# A helical minibinder against a Flavobacterium RlpA-like domain

## The starting interface

The starting design is a 66-residue helical minibinder that lays its second and third helices against the target, an RlpA-like double-psi beta-barrel domain-containing protein from Flavobacterium. All structures and outcomes here are computational predictions, and none has been tested experimentally.

Target sequence: MRSWQCVLACSLALLLFGCGASKSKQNLLKSQAEISFYADSFEGKRTASGSTFRQREKTAAHRTLAFGTKLKVVNTKNGKSVVVTITDRGPSKKSRELDLSKSAFLEIAESTSIGILKAEIYIIN

Starting binder sequence: MSEKERMIELARRYLEEEAGGDIDATLSLVAAALDEAGQEGDDEAFEFFYAFRPALWEIEIERAQQ

Computed backbone of the complex, before any changes:
Amino acid sequence: MRSWQCVLACSLALLLFGCGASKSKQNLLKSQAEISFYADSFEGKRTASGSTFRQREKTAAHRTLAFGTKLKVVNTKNGKSVVVTITDRGPSKKSRELDLSKSAFLEIAESTSIGILKAEIYIIN
Amino acid sequence: MSEKERMIELARRYLEEEAGGDIDATLSLVAAALDEAGQEGDDEAFEFFYAFRPALWEIEIERAQQ
Repeated sequence: MRSWQCVLACSLALLLFGCGASKSKQNLLKSQAEISFYADSFEGKRTASGSTFRQREKTAAHRTLAFGTKLKVVNTKNGKSVVVTITDRGPSKKSRELDLSKSAFLEIAESTSIGILKAEIYIIN
Repeated sequence: MSEKERMIELARRYLEEEAGGDIDATLSLVAAALDEAGQEGDDEAFEFFYAFRPALWEIEIERAQQ
């Protein structure tokens, strides 16, 4: 058995397999997250990042993620998704993962009357 | 006294006694404190500073109406 030929073949196989990477590049942050939305009283207020909050923009609050982080939020009941940018700190309750702008929430929710939805959250690079 | 009213009174005292009435500077300090509390996992501090923001906003509105 010629060990150097086996080493070369294994190295080539690893390079070829690296080219066949999965097309999914979404990193799962949380599989069962509770999601709420901002009250209208926040409209026009300065966020923790220094931006101005607008319900019509696709933004969210998170307790720790860097400002500017983009998330894909998938409602697990209906499969609808929205992309949001982290611009603020919150929610106040640790049991809730995100507060979405109302426009982002309504993109994936049946109505605002549910108050809270369950979602999978992915970090998008 | 409600929790909201308690927070407004606390924010008013802080502005008068420590901040020289500077709401903008105080809001900036609160934003930094929220970030630090979140990173440290200090839930009690996070909830406190989160509630301090709307208290400061209420005082800001009051001052704009005077």

Along binder helix 2, the backbone of D24 hydrogen-bonds to target R46, and A31 rests on target A48. Binder L34 and D35 both meet target R89, the first by packing and the second through a salt bridge. Binder Q39 lies against target T64 and hydrogen-bonds to its backbone.

Along binder helix 3, D43 pairs with target R63 and K94. Binder F46 covers target R63, R89, G90 and S92, and binder Y50 shares the last two of these. Further on, binder R53 forms a salt bridge with target D88, and binder W57 leans on target F42 and K45.

All mutations are in the binder. Each variant is made from, and compared with, the best design so far, called the reference.

## Helices 2 and 3 across the target face

The first variant changes L to Q at position 34, and predicted affinity decreases sharply. The leucine in helix 2 lies against target R89, whereas the glutamine variant cannot be placed reliably on the target. An arginine has a hydrocarbon stem beneath its charged tip, and a polar amide is probably a poor replacement for leucine beside it.

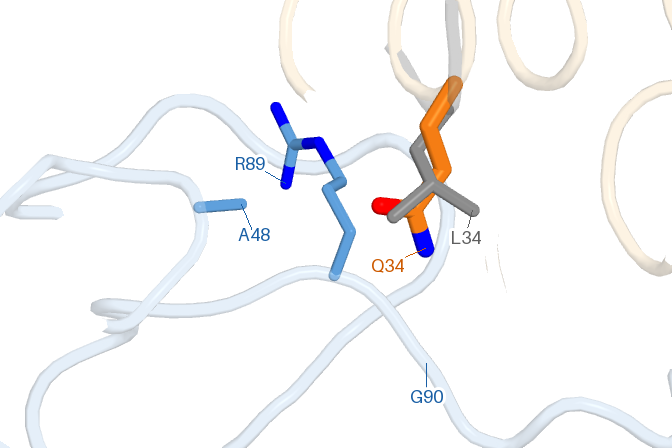
L to Q at position 34, with the old side chain in gray, the new one in orange and target A48, R89 and G90 in blue. Each close-up shows one of several predicted models, with close polar atoms joined by dashes; a bond that most other predictions lack is treated as absent in the text.

Mutation of E to R at position 36 is predicted to be advantageous, and this variant becomes the reference. Neither side chain at this helix 2 position keeps a lasting contact with the target, so direct contacts do not explain the gain. One possibility is that arginine eases repulsion within an acid-rich stretch of the binder.

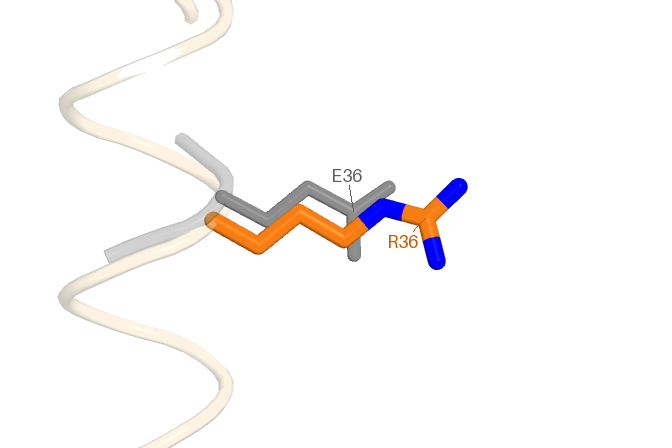
E to R at position 36, with no target residue near enough to be drawn.

Combining L to I at position 27 with Y to L at position 50 is computed to be highly unfavorable. Binder I27 sits more fully against target R46 than the leucine does, but the hydrogen bonds to that arginine from binder S28 and the D24 backbone disappear. In the reference, binder Y50 spans target F42, G90 and S92, of which L50 reaches only S92. Losing the broad ring is a plausible cost, although the two mutations cannot be judged separately.

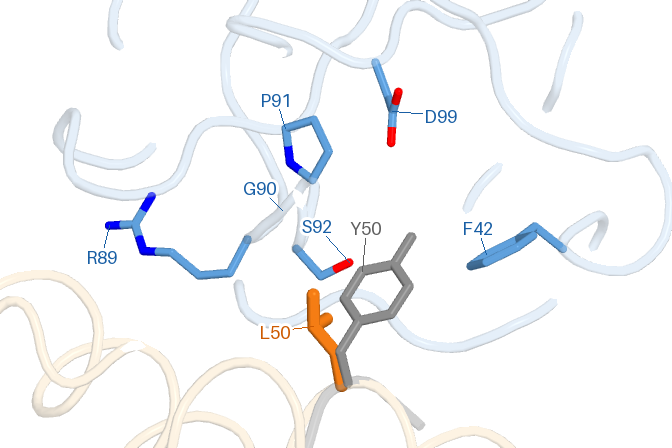
Y to L at position 50, beside target residues including F42, G90 and S92.

With W to Y at position 57, predicted binding is weaker, and the reference keeps its tryptophan. The tyrosine in helix 3 preserves the packing against target F42 and K45 and adds a hydrogen bond to the backbone of target R46. That bond may not make up for the smaller nonpolar surface of a single ring.

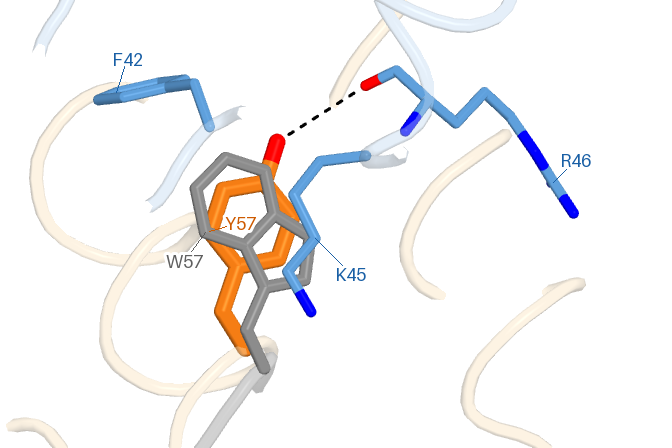
W to Y at position 57, with target F42, K45 and R46.

The variant carrying L to D at position 27 is far inferior by the score. Where the leucine only grazes target R46, the aspartate forms a salt bridge with it. Binder R53 also gains a hydrogen bond to the backbone of target R46, while the binder D24 backbone loses its bond to that residue. The new polar contacts may be outweighed by the cost of stripping water from a carboxylate and by the poor helix propensity of aspartate.

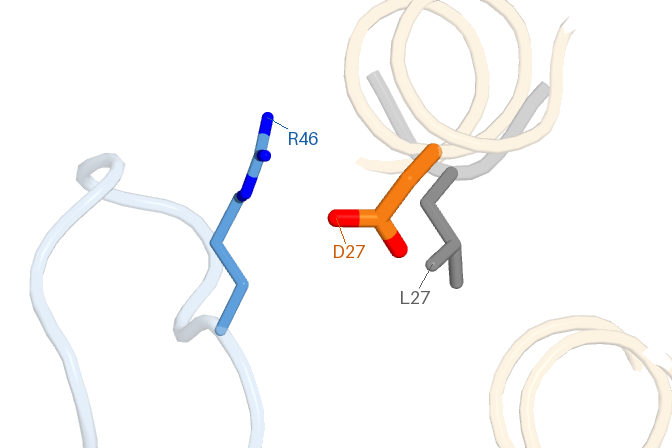
L to D at position 27, next to target R46.

Changing R to A at position 53 is predicted to be severely damaging. The arginine reaches from helix 3 to target D88, an acidic residue on an otherwise largely basic surface. Alanine has neither the length nor the charge for this salt bridge, and no dependable arrangement of the complex emerges, suggesting that the pair helps to position the binder.

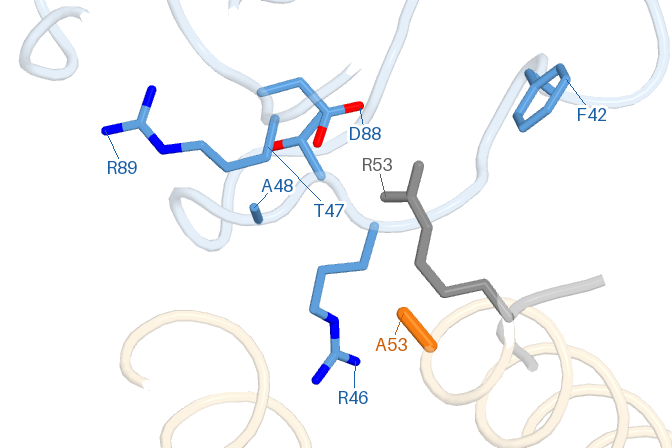
R to A at position 53, with target residues including F42, D88 and R89.

Predicted affinity increases when P to L at position 54 is combined with W to Y at position 57, and both mutations join R36 in the reference. The proline has no persistent target contact, whereas binder L54 settles against target F42. Binder Y57 again contacts target F42 and K45 and hydrogen-bonds to the backbone of target R46.

Because the tyrosine alone is unfavorable on the same reference, it is the addition of leucine that reverses the outcome. Leucine probably adds nonpolar coverage of target F42, and it restores a backbone NH that proline denies to helix 3. Whether it would do as well alongside the original tryptophan is untested.

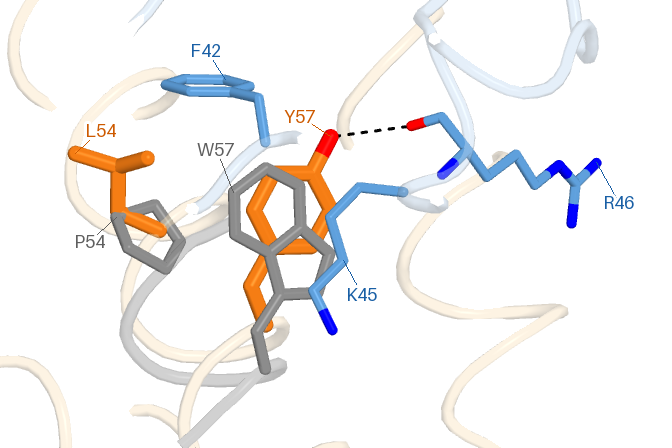
P to L at position 54 and W to Y at position 57, with target F42, K45 and R46.

## The amino terminus and the length of helix 3

Mutation of E to P at position 3 is computed to be unfavorable. This helix 1 position has no stable contact with the target in either form. Elsewhere, a salt bridge that the reference makes between binder E47 and target K93 is lost. Proline may disturb the start of the helix, but the contacts offer no direct explanation.

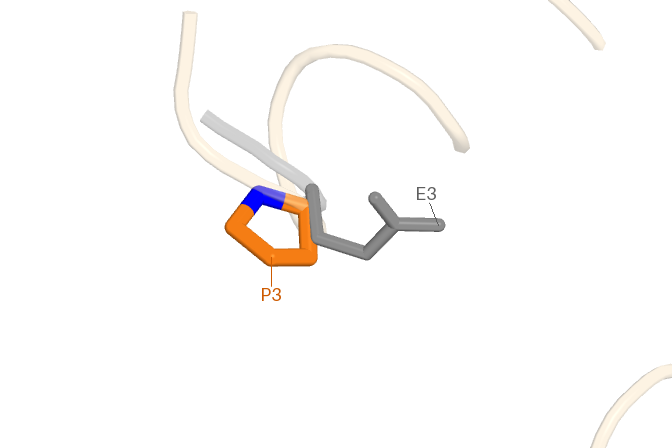
E to P at position 3, with no target residue within drawing range.

A variant with D to E at position 24 and F to I at position 46 has much weaker predicted binding. Binder D24 by now only brushes target R46, and the longer glutamate makes a salt bridge with it. In helix 3, I46 retains target R63 but gives up the phenylalanine's contacts with target R89, G90 and S92. Binder Q39 also releases target T64, and binder E47 loses target K93. A short, branched side chain seems unable to cover this loop as a flat ring does, though the effect of neither mutation is isolated.

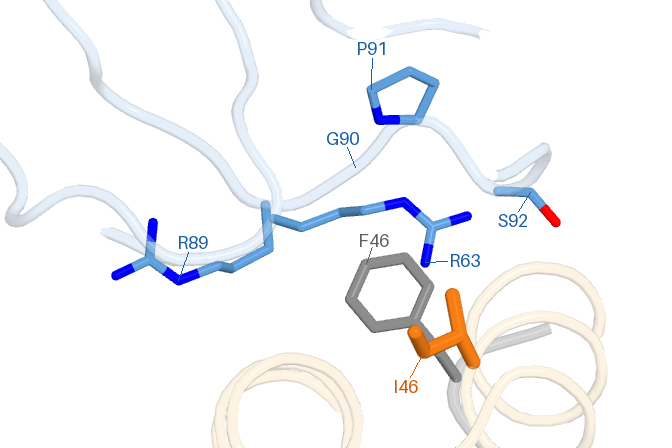
F to I at position 46, with target R63 and the target loop from R89 to S92.

The mutation of D to T at position 43 is predicted to be tolerated, with essentially no change, and the reference keeps its aspartate. Threonine forfeits the salt bridges to target R63 and K94, leaving only a glancing contact with the lysine. The bridge from binder E47 to target K93 is absent as well. These charge pairs appear to contribute little on balance, perhaps because water competes well for them.

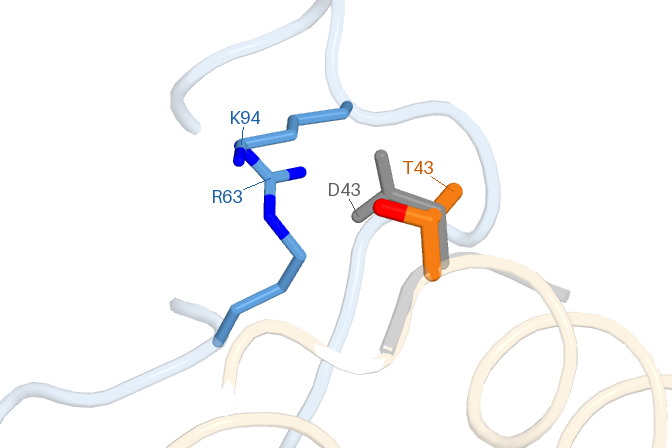
D to T at position 43, with target R63 and K94.

Together, F to W at position 46 and E to N at position 60 decrease predicted affinity greatly. In the reference, binder F46 fits against target R63, R89, G90 and S92, while binder E60 lies at the fringe of target K45. The variant has no well-defined binding mode from which to read new contacts. Tryptophan may be too bulky for the site, but a contribution from the asparagine cannot be excluded.

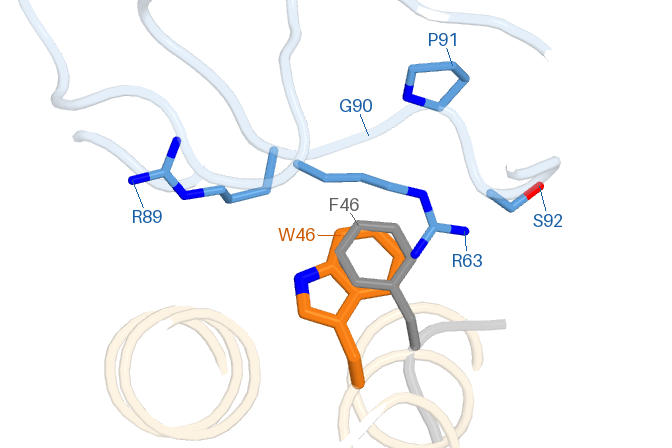
F to W at position 46, with target R63, R89, G90, P91 and S92.

The single mutation of E to Y at position 60 is computed to be strongly unfavorable. The glutamate makes only marginal contact with target K45, and the tyrosine holds no consistent contact at all. So small a difference does not account for the size of the loss, although longer-range attraction between the glutamate and the basic target surface may matter.

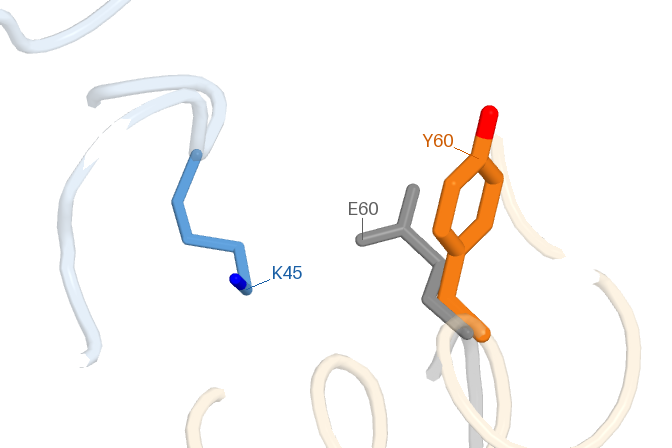
E to Y at position 60, near target K45.

With K to E at position 4, the variant is superior by the score and becomes the reference, retaining R36, L54 and Y57. Neither residue at this helix 1 position engages the target, so the contacts leave the gain unexplained. A negative charge generally suits the first turn of a helix and could also complement the basic target. Net charge alone is an unlikely explanation, since the opposite reversal is favorable at position 36.

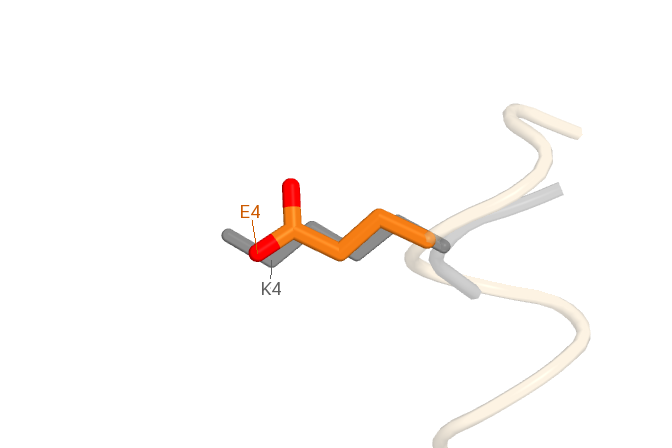
K to E at position 4, with no target residue close enough to appear.

## Around target T64, D88 and R89, and outlying helix 1

Mutation of G to L at position 38 is predicted to be highly damaging. The glycine in helix 2 just skims target R63 and T64, and with leucine the placement of the binder becomes uncertain. The helix probably passes too close to the target here to admit a large side chain.

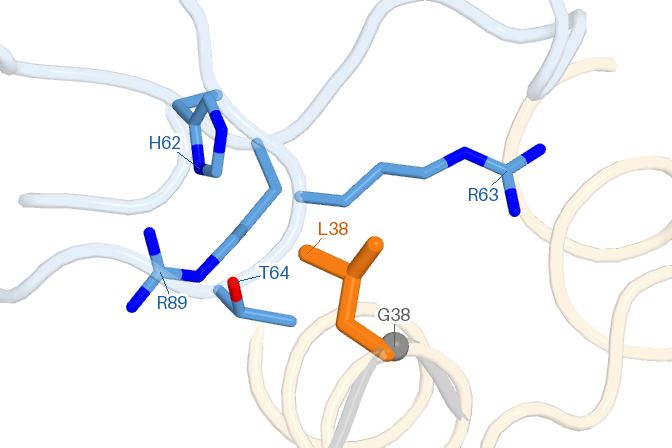
G to L at position 38, with the variant laid onto the pose of the reference beside target H62, R63, T64 and R89.

Changing D to E at position 35 leaves predicted affinity about the same, and the mutation is not carried forward. Both side chains form a salt bridge from helix 2 to target R89. The charge is conserved, and the flexible partners apparently accommodate the extra methylene group.

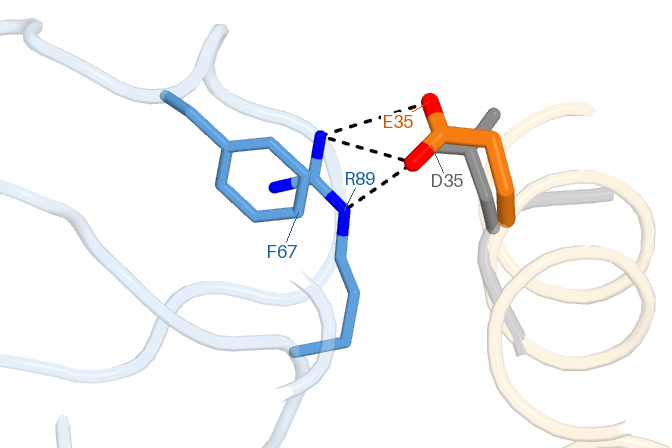
D to E at position 35, with target F67 and R89.

Predicted binding is far weaker for D to R at position 35 combined with Y to N at position 57. Binder R35 lies against target T64 and R89 and hydrogen-bonds to the threonine's backbone, but it replaces a salt bridge with two positive charges close together. Binder N57 keeps the contact with target K45 and the bond to the target R46 backbone, yet no longer reaches target F42.

The binder also shifts on the target. Its Q39 loses the hydrogen bond to target T64, its E47 parts from target K93, and its Y50 leaves target F42. Charge repulsion and the loss of an aromatic ring are both plausible causes, and this variant does not distinguish them.

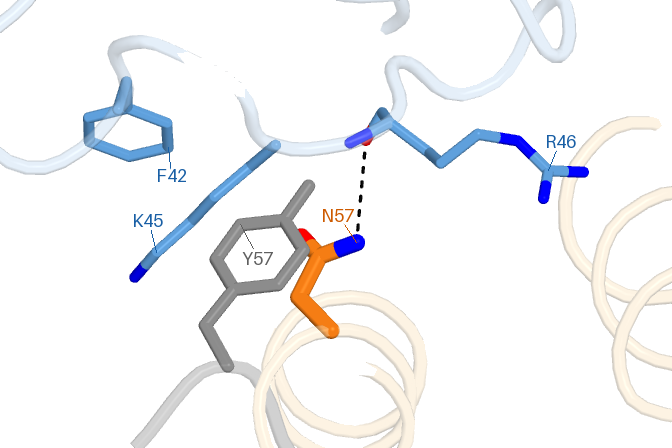
Y to N at position 57, with target F42, K45 and R46.

The mutation of E to N at position 18 is computed to be roughly neutral, so the reference is unchanged. Neither side chain has a sustained contact with the target, consistent with a helix 1 position whose charge matters little to the interface.

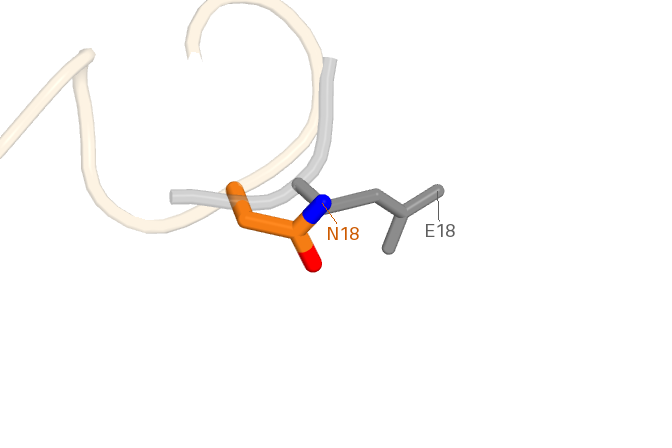
E to N at position 18, with no target residue near enough to show.

Shortening Q to N at position 39 is predicted to be tolerated, with no clear gain or loss, and glutamine is retained. The glutamine in helix 2 rests on target T64 and hydrogen-bonds to its backbone, whereas asparagine scarcely reaches that residue. This contact therefore seems dispensable.

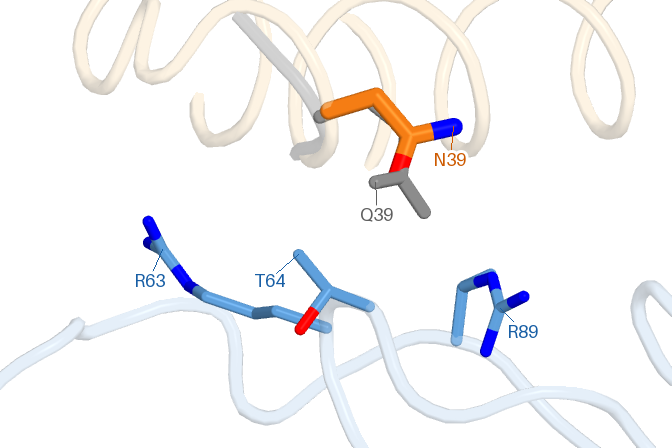
Q to N at position 39, with target R63, T64 and R89.

For R to M at position 53, predicted affinity decreases steeply. The salt bridge to target D88 is no longer possible, and the binder finds no convincing position on the target. Methionine preserves much of the arginine's length yet fares like alanine, which points to the charged, hydrogen-bonding tip as the important feature.

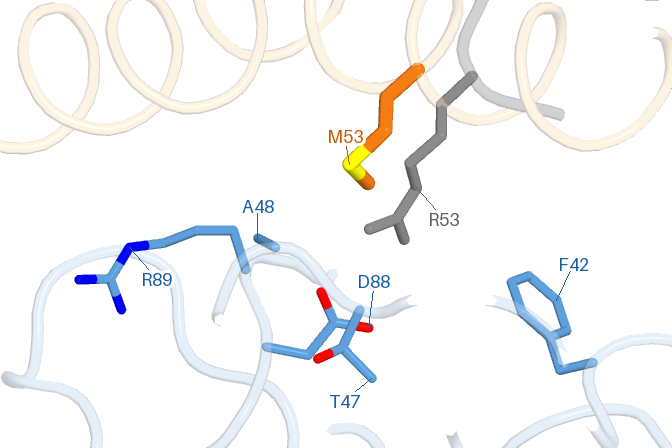
R to M at position 53, with target F42, T47, A48, D88 and R89.

## The interface as a whole

The best design carries K to E at position 4, E to R at position 36, P to L at position 54 and W to Y at position 57. It is far superior to the starting design by the score, and its interface is predicted with confidence.

Final binder sequence: MSEEERMIELARRYLEEEAGGDIDATLSLVAAALDRAGQEGDDEAFEFFYAFRLALYEIEIERAQQ

Most of the starting contacts persist. Binder Y50, L54 and Y57 now gather around target F42, binder I61 joins Y57 against target K45, and binder E47 pairs with target K93.

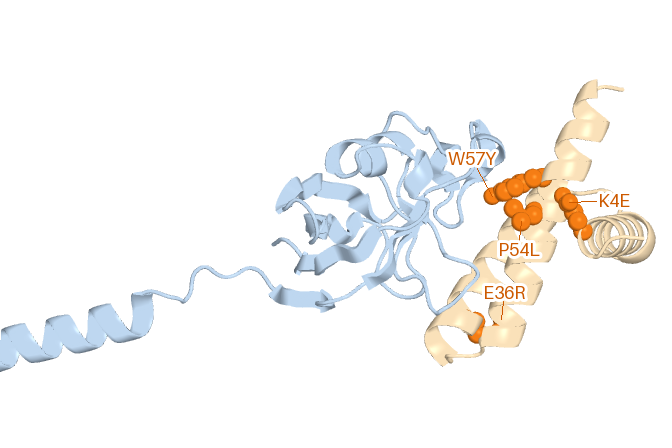
The whole final complex, with the target in pale blue, the binder in pale orange and the side chains that differ from the start as orange spheres.

The predictions favor a binder that meets the neighboring target residues D88 and R89 with matching chemistry. This means arginine at position 53 for target D88, and a nonpolar leucine at 34 plus either acidic residue at 35 for target R89. They also favor phenylalanine at 46 and tyrosine at 50 over the target loop from R89 to S92, although that evidence comes only from paired mutations. Around target F42, the preferred combination is leucine at 54 with an aromatic ring at 57, where tyrosine appears in an improved design only alongside that leucine.

Binder positions 39 and 43 can give up their polar contacts at little predicted cost. Away from the contact surface, glutamate at 4 and arginine at 36 are favored, and proline at 3 is not. At the interface, the predictions argue against a bulky side chain in place of glycine at 38, glutamine at 34, an uncharged residue at 53 and tyrosine in place of glutamate at 60. They also favor keeping leucine at 27 over aspartate, even though aspartate adds a salt bridge.